The surface this nanobody covered on its target, a bacterial transposase IS200-like domain-containing protein, consisted of one face of a helix and a neighbouring strand. The helix mixed charged and polar side chains with hydrophobic ones, while the strand offered small and aromatic residues. All structures and outcomes described here were computed, and none was tested by experiment.

Target sequence: MPRPLHISYKNAFYHITSRGHRKEKIFYDDKDKKTFIQKLDEAFRKYDITCYAYCLMDNHYHLFIKTAKPNISLVLHYLNTSYANWFCTRYQL

Starting nanobody sequence: QVQLQESGGGLVQAGGSLRLSCAASGNISDFLVMGWYRQAPGKERELVAGIIVIGITFYADSVKGRFTISRDNAKNTVYLQMNSLKPEDTAVYYCAVSDSLDAYGEEDYDYWGQGTQVTVSS

The two are predicted to dock like this:
Amino acid sequence: MPRPLHISYKNAFYHITSRGHRKEKIFYDDKDKKTFIQKLDEAFRKYDITCYAYCLMDNHYHLFIKTAKPNISLVLHYLNTSYANWFCTRYQL
Amino acid sequence: QVQLQESGGGLVQAGGSLRLSCAASGNISDFLVMGWYRQAPGKERELVAGIIVIGITFYADSVKGRFTISRDNAKNTVYLQMNSLKPEDTAVYYCAVSDSLDAYGEEDYDYWGQGTQVTVSS
Repeated sequence: MPRPLHISYKNAFYHITSRGHRKEKIFYDDKDKKTFIQKLDEAFRKYDITCYAYCLMDNHYHLFIKTAKPNISLVLHYLNTSYANWFCTRYQL
Repeated sequence: QVQLQESGGGLVQAGGSLRLSCAASGNISDFLVMGWYRQAPGKERELVAGIIVIGITFYADSVKGRFTISRDNAKNTVYLQMNSLKPEDTAVYYCAVSDSLDAYGEEDYDYWGQGTQVTVSS
């Protein structure tokens, strides 16, 4: 009996890691982490991203995500630019 | 100030389905977690399901596989799809929001709706 062929991947999975320049902190307090999560929500809605897990450390983060379209570079650019702009404004850099 | 409005409750036969909605309004930019709690007569309020704004969901064991929480992509509305309802699901269902990622218990939720009655007849 033939099994149905599972055409499983129109989408790509990514384990994203990112770290601050020279191991500097990217999150100093809970407000920074909360703002990053809000920026993630914006990016995920804009680019149709499914998130399976996240971890926020003081100097880096991990994401496990799935893209619907071949847009991972756009997603990361949007996220990193948006958070970096907020971070620099908050800390007057 | 956040305002939460639940809807979609009612009377349903065992085995049936209902879909609850929770519309959030006001200064909603700060909340990170939305959850559903329920309180049956004579019992303490208990967690049913929750969703973090980035899409990660969690459920009480008693509803896992039967209930699904979801969030409207364009709106601050959260849904609870309740399938395979049982008489023990009879309760007032409350929507709540938190601005904390550490929202583990009801004391961590800052704003609550008025509640919507769900009654499951046998």

Residues are numbered sequentially along each chain, not by an antibody scheme, and every replacement belongs to the binder.

In the starting model, the binder's CDR2 loop spanned helix and strand. Its V53 lay against target D41, its I54 among target I37, L40, D41, F44 and Y54, and its I56 along the target strand from C51 to Y54. In CDR1, S29 made a backbone hydrogen bond with target Q38, and L32 rested on target K34. In CDR3, D99 made a backbone hydrogen bond with that same lysine, and L101 touched target I37. Framework R71 formed a salt bridge with target D41 near the like charge of target R45, which shared a backbone hydrogen bond with binder N73.

Each mutant was built from and compared with the best design so far, called the reference.

## Mutant 1: D30E + L32N + I56V

Adding D30E + L32N + I56V to the binder was predicted to weaken binding. In the reference, binder D30 grazed target Q38, L32 rested on target K34, and I56 followed the target strand. The mutant could not be placed reliably, so its contacts were unknown. Both L32N and I56V removed nonpolar surface, a plausible cost, but their effects could not be separated. The starting design remained the reference.

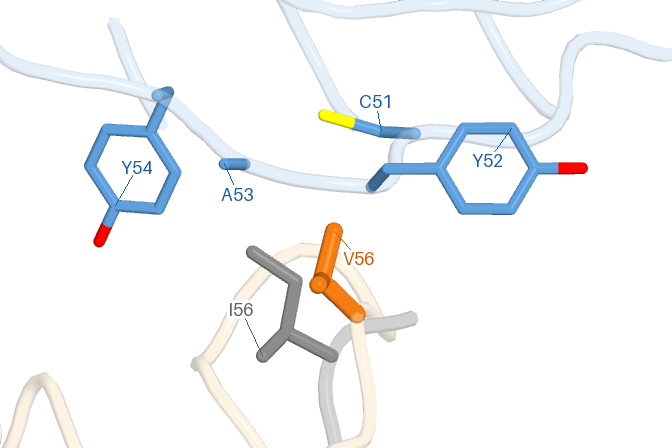
I56V beside target C51, Y52, A53 and Y54, with the old side chain gray, the new one orange and target residues blue. These views use one predicted model apiece and draw its polar contacts as dashes; the text goes by what most predictions agree on, which may be fewer bonds.

## Mutant 2: D30N + V53M + L101R

When it came to D30N + V53M + L101R, predicted binding got worse. The original residues had met target Q38, D41 and I37 respectively, the first only faintly, and the mutant had no dependable position. A charged arginine may have been a poor partner for hydrophobic I37, although either other replacement could have contributed.

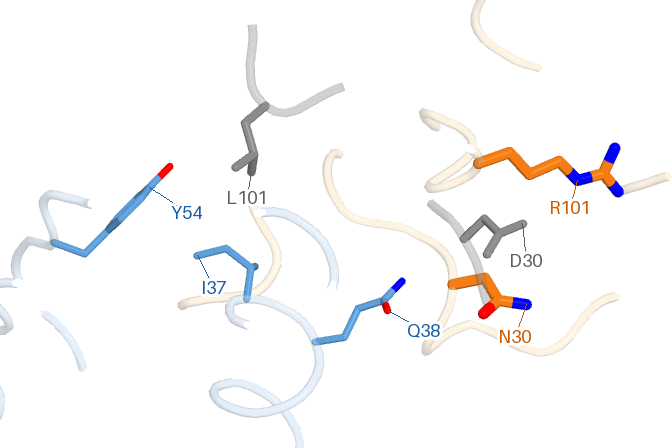
L101R and D30N, overlaid on the reference pose, with target I37, Q38 and Y54.

## Mutant 3: L32F + L101Y

The computed outcome for L32F + L101Y, relative to the reference, was a loss. The leucines that had lain against target K34 and I37 both became aromatic, and the arrangement of the complex became uncertain. Rigid rings may have been harder to fit against the helix in this design.

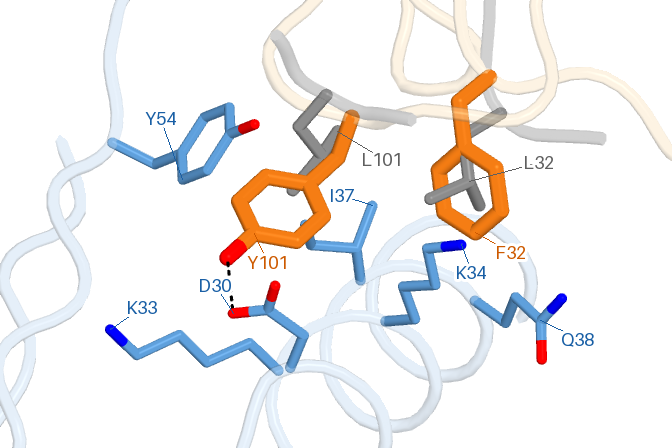
L101Y and L32F with target D30, K33, K34, I37, Q38 and Y54.

## Mutant 4: I54L

The I54L mutant was expected to bind less tightly than the reference. Isoleucine had nestled among target I37, L40, D41, F44 and Y54, whereas leucine gave no trustworthy placement. These side chains have the same size but branch at different atoms, which suggested that shape mattered here, at least with the starting neighbours.

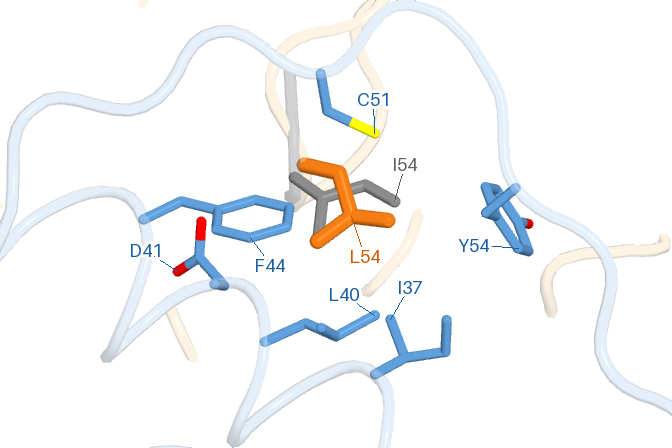
I54L with target I37, L40, D41, F44, C51 and Y54.

## Mutant 5: L32N + I52L + S100A

Introducing L32N + I52L + S100A made modelled binding weaker. Binder I52 and S100 had only brushed target Y54 and K34, while L32 had made fuller contact with K34. No new contacts could be read with confidence. As in mutant 1, polar asparagine may have been a poor substitute for leucine against the lysine's hydrocarbon stem, but L32N was again not isolated.

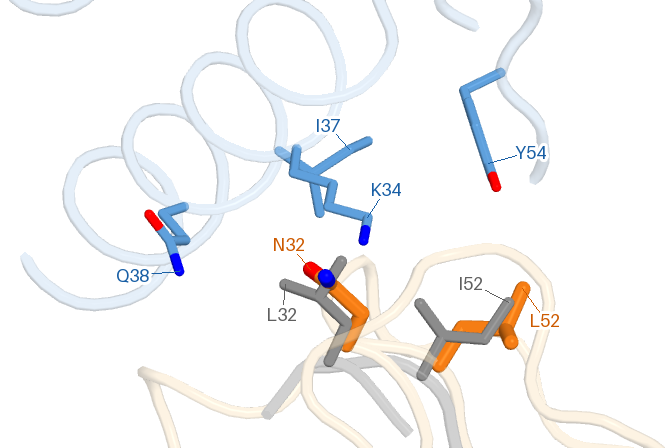
L32N and I52L, overlaid on the reference pose, with target K34, I37, Q38 and Y54.

## Mutant 6: V53L + I54V

With V53L + I54V, predicted binding got better. Where binder V53 had met only target D41, the longer leucine also reached I37 and Q38. Next door, the smaller V54 gave up target I37, picked up C51 and kept L40, D41, F44 and Y54. The pair effectively moved a carbon between adjacent positions, perhaps fitting the helix better.

Elsewhere, binder L32 gained target I37, L101 left I37 and gained target D30, and D99 traded its backbone hydrogen bond with target K34 for packing. This mutant became the reference.

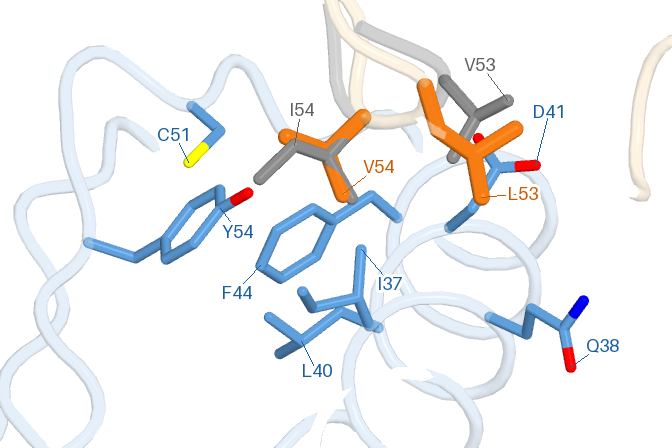
I54V and V53L with target I37, Q38, L40, D41, F44, C51 and Y54.

## Mutant 7: L53I + L101Y

Against the new reference, the predicted result of L53I + L101Y was a large loss. Binder L53 had covered target I37, Q38 and D41, and L101 had leaned on target D30 and K33. The mutant found no convincing position. Isoleucine branches closer to the backbone and may have lacked leucine's reach, though the bulky tyrosine was also a suspect.

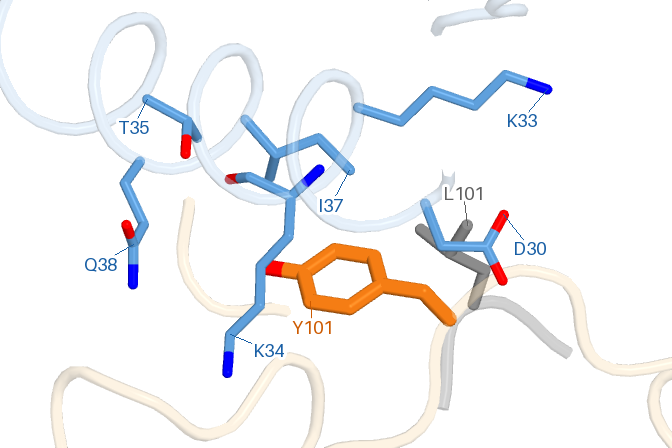
L101Y, overlaid on the reference pose, with target D30, K33, K34, T35, I37 and Q38.

## Mutant 8: I52M

The I52M mutant was computed to bind more tightly than the reference. Both old and new side chains lay against target Y54, so a change of partners did not explain the gain. Methionine is flexible and its sulfur interacts well with aromatic rings, which may have improved the existing contact. I52M was carried forward.

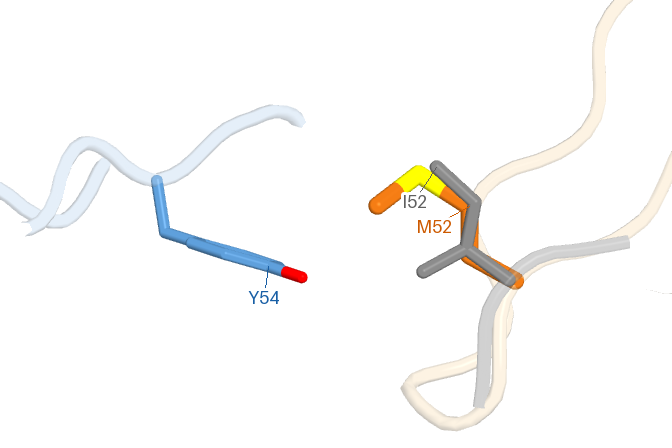
I52M beside target Y54.

## Mutant 9: S29R + D30P + D99P

Adding S29R + D30P + D99P was expected to make binding far weaker. Binder S29 and D30 had skimmed target Q38, while D99 had lain against target K34 and formed a salt bridge with it. The mutant's placement was unreliable. Proline could not supply that charge pairing, and its restricted backbone may also have distorted CDR1 or CDR3.

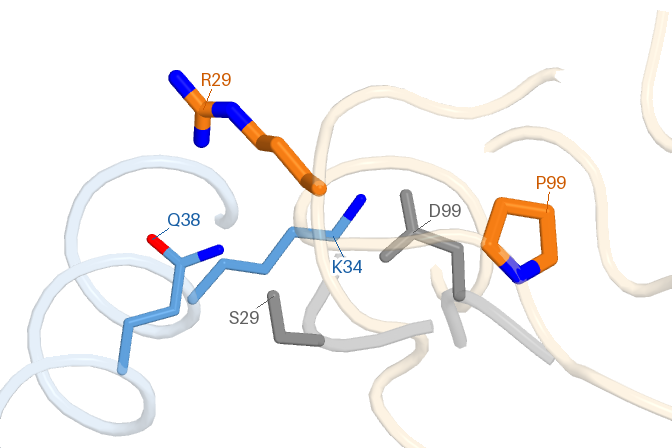
D99P and S29R, overlaid on the reference pose, with target K34 and Q38.

## Mutant 10: D30N + D99E

As for D30N + D99E, predicted binding got much worse. The model could not settle on an interface, leaving the fate of the light contact with target Q38 and the salt bridge with target K34 unknown. Glutamate kept the charge at binder position 99 but may have held it too far out, or the charge removed at position 30 may have mattered. Chemically conservative replacements were no guarantee of a small effect.

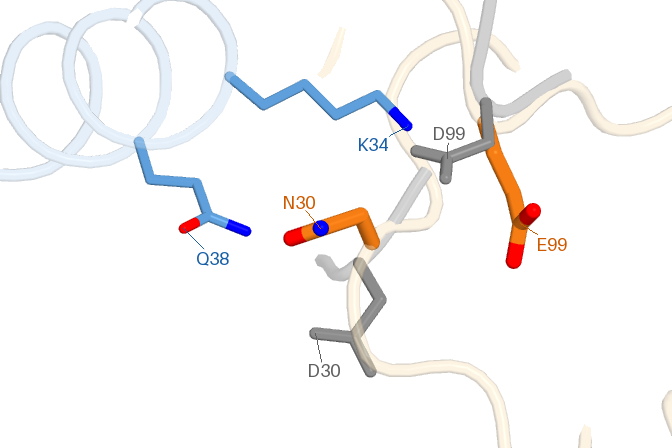
D99E and D30N, overlaid on the reference pose, with target K34 and Q38.

## Mutant 11: L32F + V54L

The modelled outcome for L32F + V54L, compared with the reference, was a loss. Binder F32 kept target K34 and I37 and added Q38, while L54 added target I37 to valine's partners. Binder L101 gained target K34 and lost target D30. These broader contacts did not explain the decline, and the reference stayed unchanged.

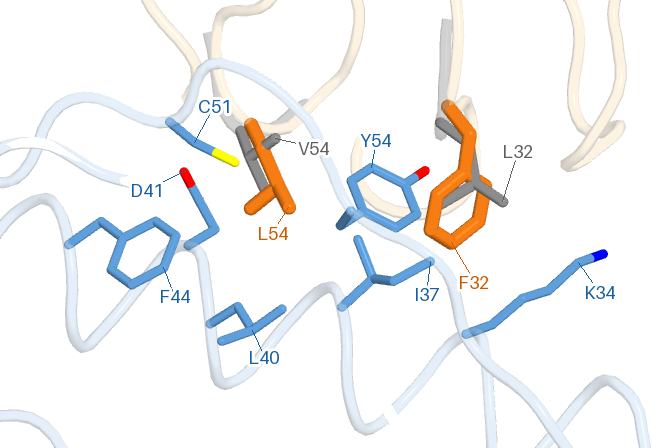
V54L and L32F with target K34, I37, L40, D41, F44, C51 and Y54.

## Mutant 12: L32F

The mutant carrying L32F alone was predicted to bind far less tightly than the reference. Leucine had rested on target K34 and I37, but with phenylalanine the binder could not be positioned reliably. The milder loss in mutant 11 suggested that leucine at binder position 54 helped accommodate the ring.

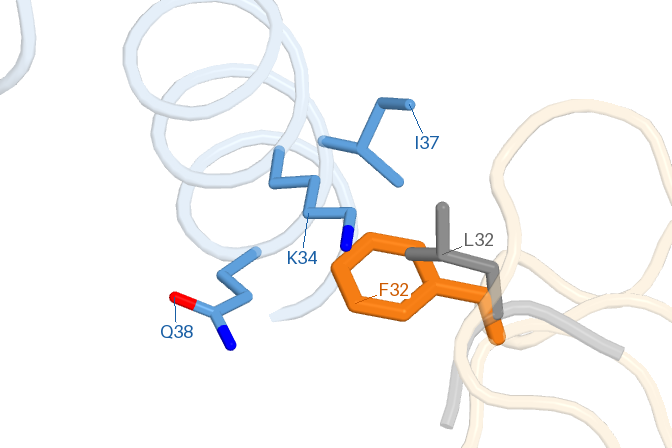
L32F with target K34, I37 and Q38.

## Mutant 13: L32F + V54L + Y104R

Adding L32F + V54L + Y104R was predicted to make binding far tighter. As in mutant 11, binder F32 extended to target Q38 and L54 to target I37. This time binder S29 also regained its backbone hydrogen bond with Q38, binder D30 settled against Q38, and framework N73 hydrogen-bonded to target D41. The binder lost the D99 salt bridge and the contact between L101 and target D30.

Only Y104R distinguished this design from mutant 11, so it made the difference in this background. Yet neither tyrosine nor arginine at position 104 touched the target consistently. An indirect effect on CDR3 shape or overall charge was possible, but the contacts did not establish one. All three replacements entered the reference.

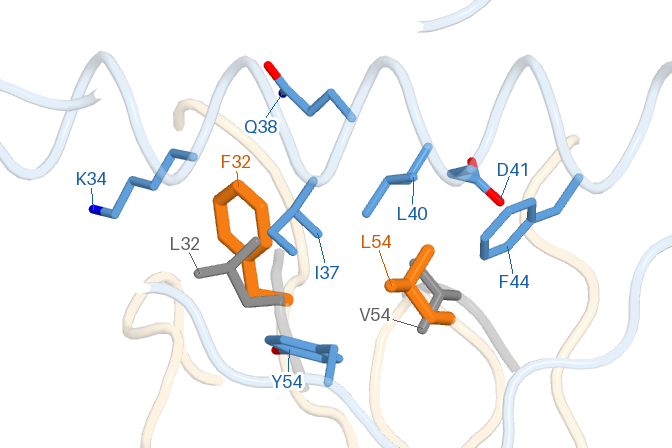
V54L and L32F with target K34, I37, Q38, L40, D41, F44 and Y54.

## Mutant 14: M52L + L101Y

When it came to M52L + L101Y, computed binding got worse. Binder L52 still met target Y54. Y101 kept leucine's contacts with target K33, K34 and I37, touched and hydrogen-bonded to target D30, and made a backbone hydrogen bond with target Y54. The contacts alone did not account for the loss. The new bonds may not have repaid the cost of taking polar groups out of water, or methionine may have suited the target's ring better.

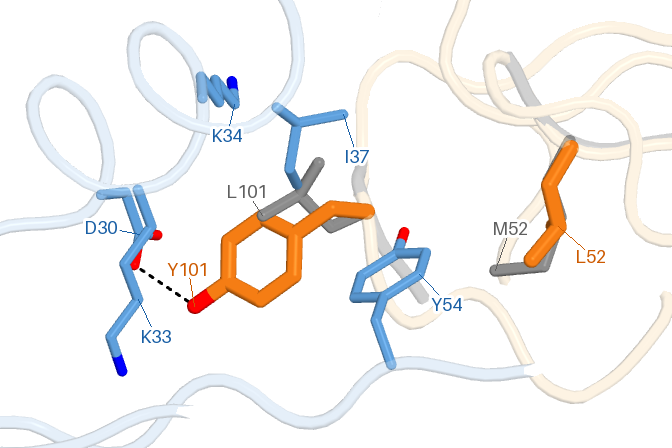
L101Y and M52L with target D30, K33, K34, I37 and Y54.

## Mutant 15: L53V + I56V

Relative to the reference, the expected outcome of L53V + I56V was a large loss. Binder V53 only grazed target I37 and D41 and no longer reached Q38. V56 kept target C51, Y52 and Y54 but lost A53, and binder L101 came away from target I37. Shortening both side chains probably loosened the fit on helix and strand together.

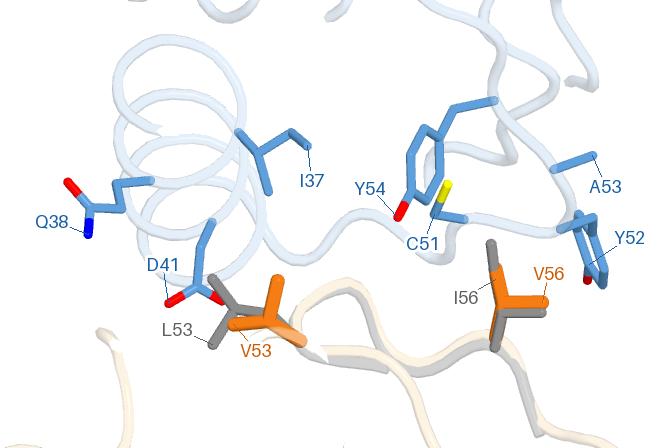
I56V and L53V with target I37, Q38, D41, C51, Y52, A53 and Y54.

## Mutant 16: S100Y + L101Y + D110N

The S100Y + L101Y + D110N mutant was modelled as binding less tightly than the reference. Y101 made the same extra contacts as in mutant 14. Y100 brushed target D30 where serine had had no steady partner, and binder position 110 had none before or after. Binder M52 lost its contact with target Y54, which may have outweighed the additions.

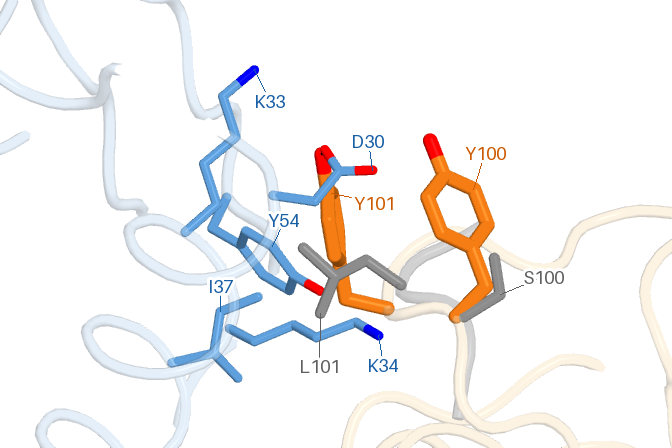
L101Y and S100Y with target D30, K33, K34, I37 and Y54.

## Mutant 17: S100Y

Introducing S100Y alone was predicted to make binding far weaker. Neither side chain held a lasting contact with the target, although binder D30 no longer lay against target Q38. So modest a change did not readily explain the size of the loss. The large ring may have disturbed the binder's own loops, an effect that the accompanying replacements in mutant 16 seemed to soften.

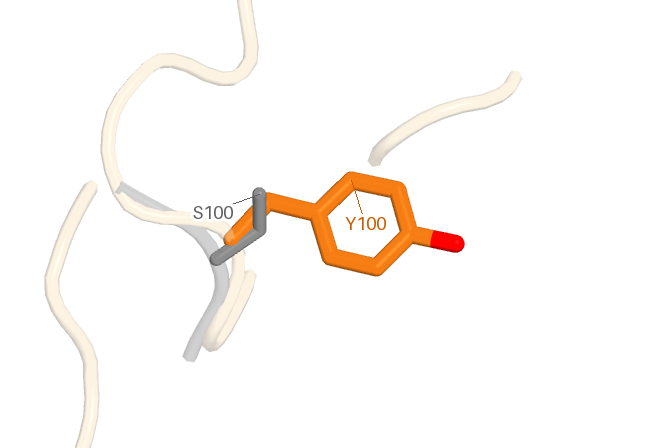
S100Y, with no target residue near enough to be drawn.

## Mutant 18: S29F + L53I + R104Y

With S29F + L53I + R104Y, predicted binding got much worse. Binder S29 had made a backbone hydrogen bond with target Q38, L53 had covered target I37, Q38 and D41, and R104 had had no regular partner. No credible arrangement emerged for the mutant. Undoing Y104R was a likely contributor, given mutants 11 and 13, and the added bulk at 29 or altered branching at 53 may have compounded it.

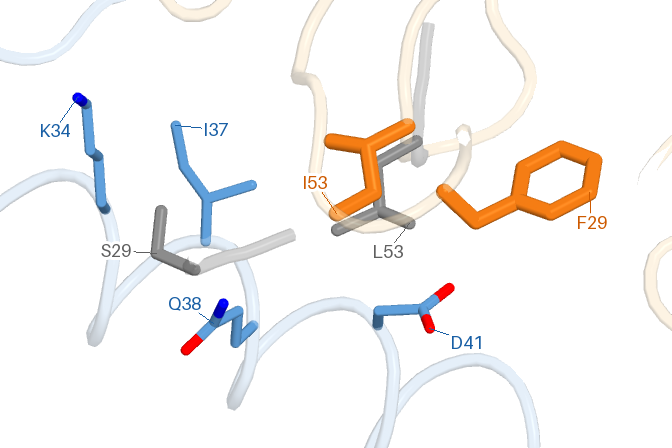
L53I and S29F with target K34, I37, Q38 and D41.

## The resulting design

Mutant 13 was the best design overall, differing from the start by L32F + I52M + V53L + I54L + Y104R. Its predicted binding was far better than that of the starting nanobody, and its interface was modelled with moderate confidence.

Final nanobody sequence: QVQLQESGGGLVQAGGSLRLSCAASGNISDFFVMGWYRQAPGKERELVAGIMLLGITFYADSVKGRFTISRDNAKNTVYLQMNSLKPEDTAVYYCAVSDSLDARGEEDYDYWGQGTQVTVSS

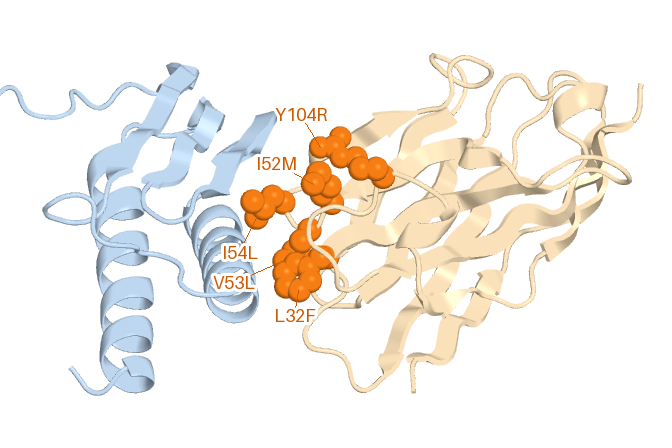
The whole final complex, with the target pale blue, the binder pale orange and side chains that differ from the start as orange spheres.

The predictions favored a hydrophobic CDR2 spanning helix and strand: flexible M52 against target Y54, L53 reaching across target I37, Q38 and D41, L54 in the patch around target L40 and F44, and I56 along the strand. Binder F32 and L101 extended this cover over target K34 and I37. Around them, the favored design kept small polar residues for hydrogen bonds, with binder S29 and D30 at target Q38, N73 at target D41, and D99 at target K34. F32 and L54 were favored as a set with R104, since each lost when introduced alone and the pair lost without the arginine.

The predictions argued against shortening binder positions 53 and 56 together, and against tyrosine at 100. Mutants with asparagine at 32, isoleucine at 53, tyrosine or arginine at 101, or replacements at 29, 30 or 99 also fared worse, though always alongside other changes. Extra contacts alone did not ensure better predicted binding, and the value of a side chain depended on what the rest of the binder carried.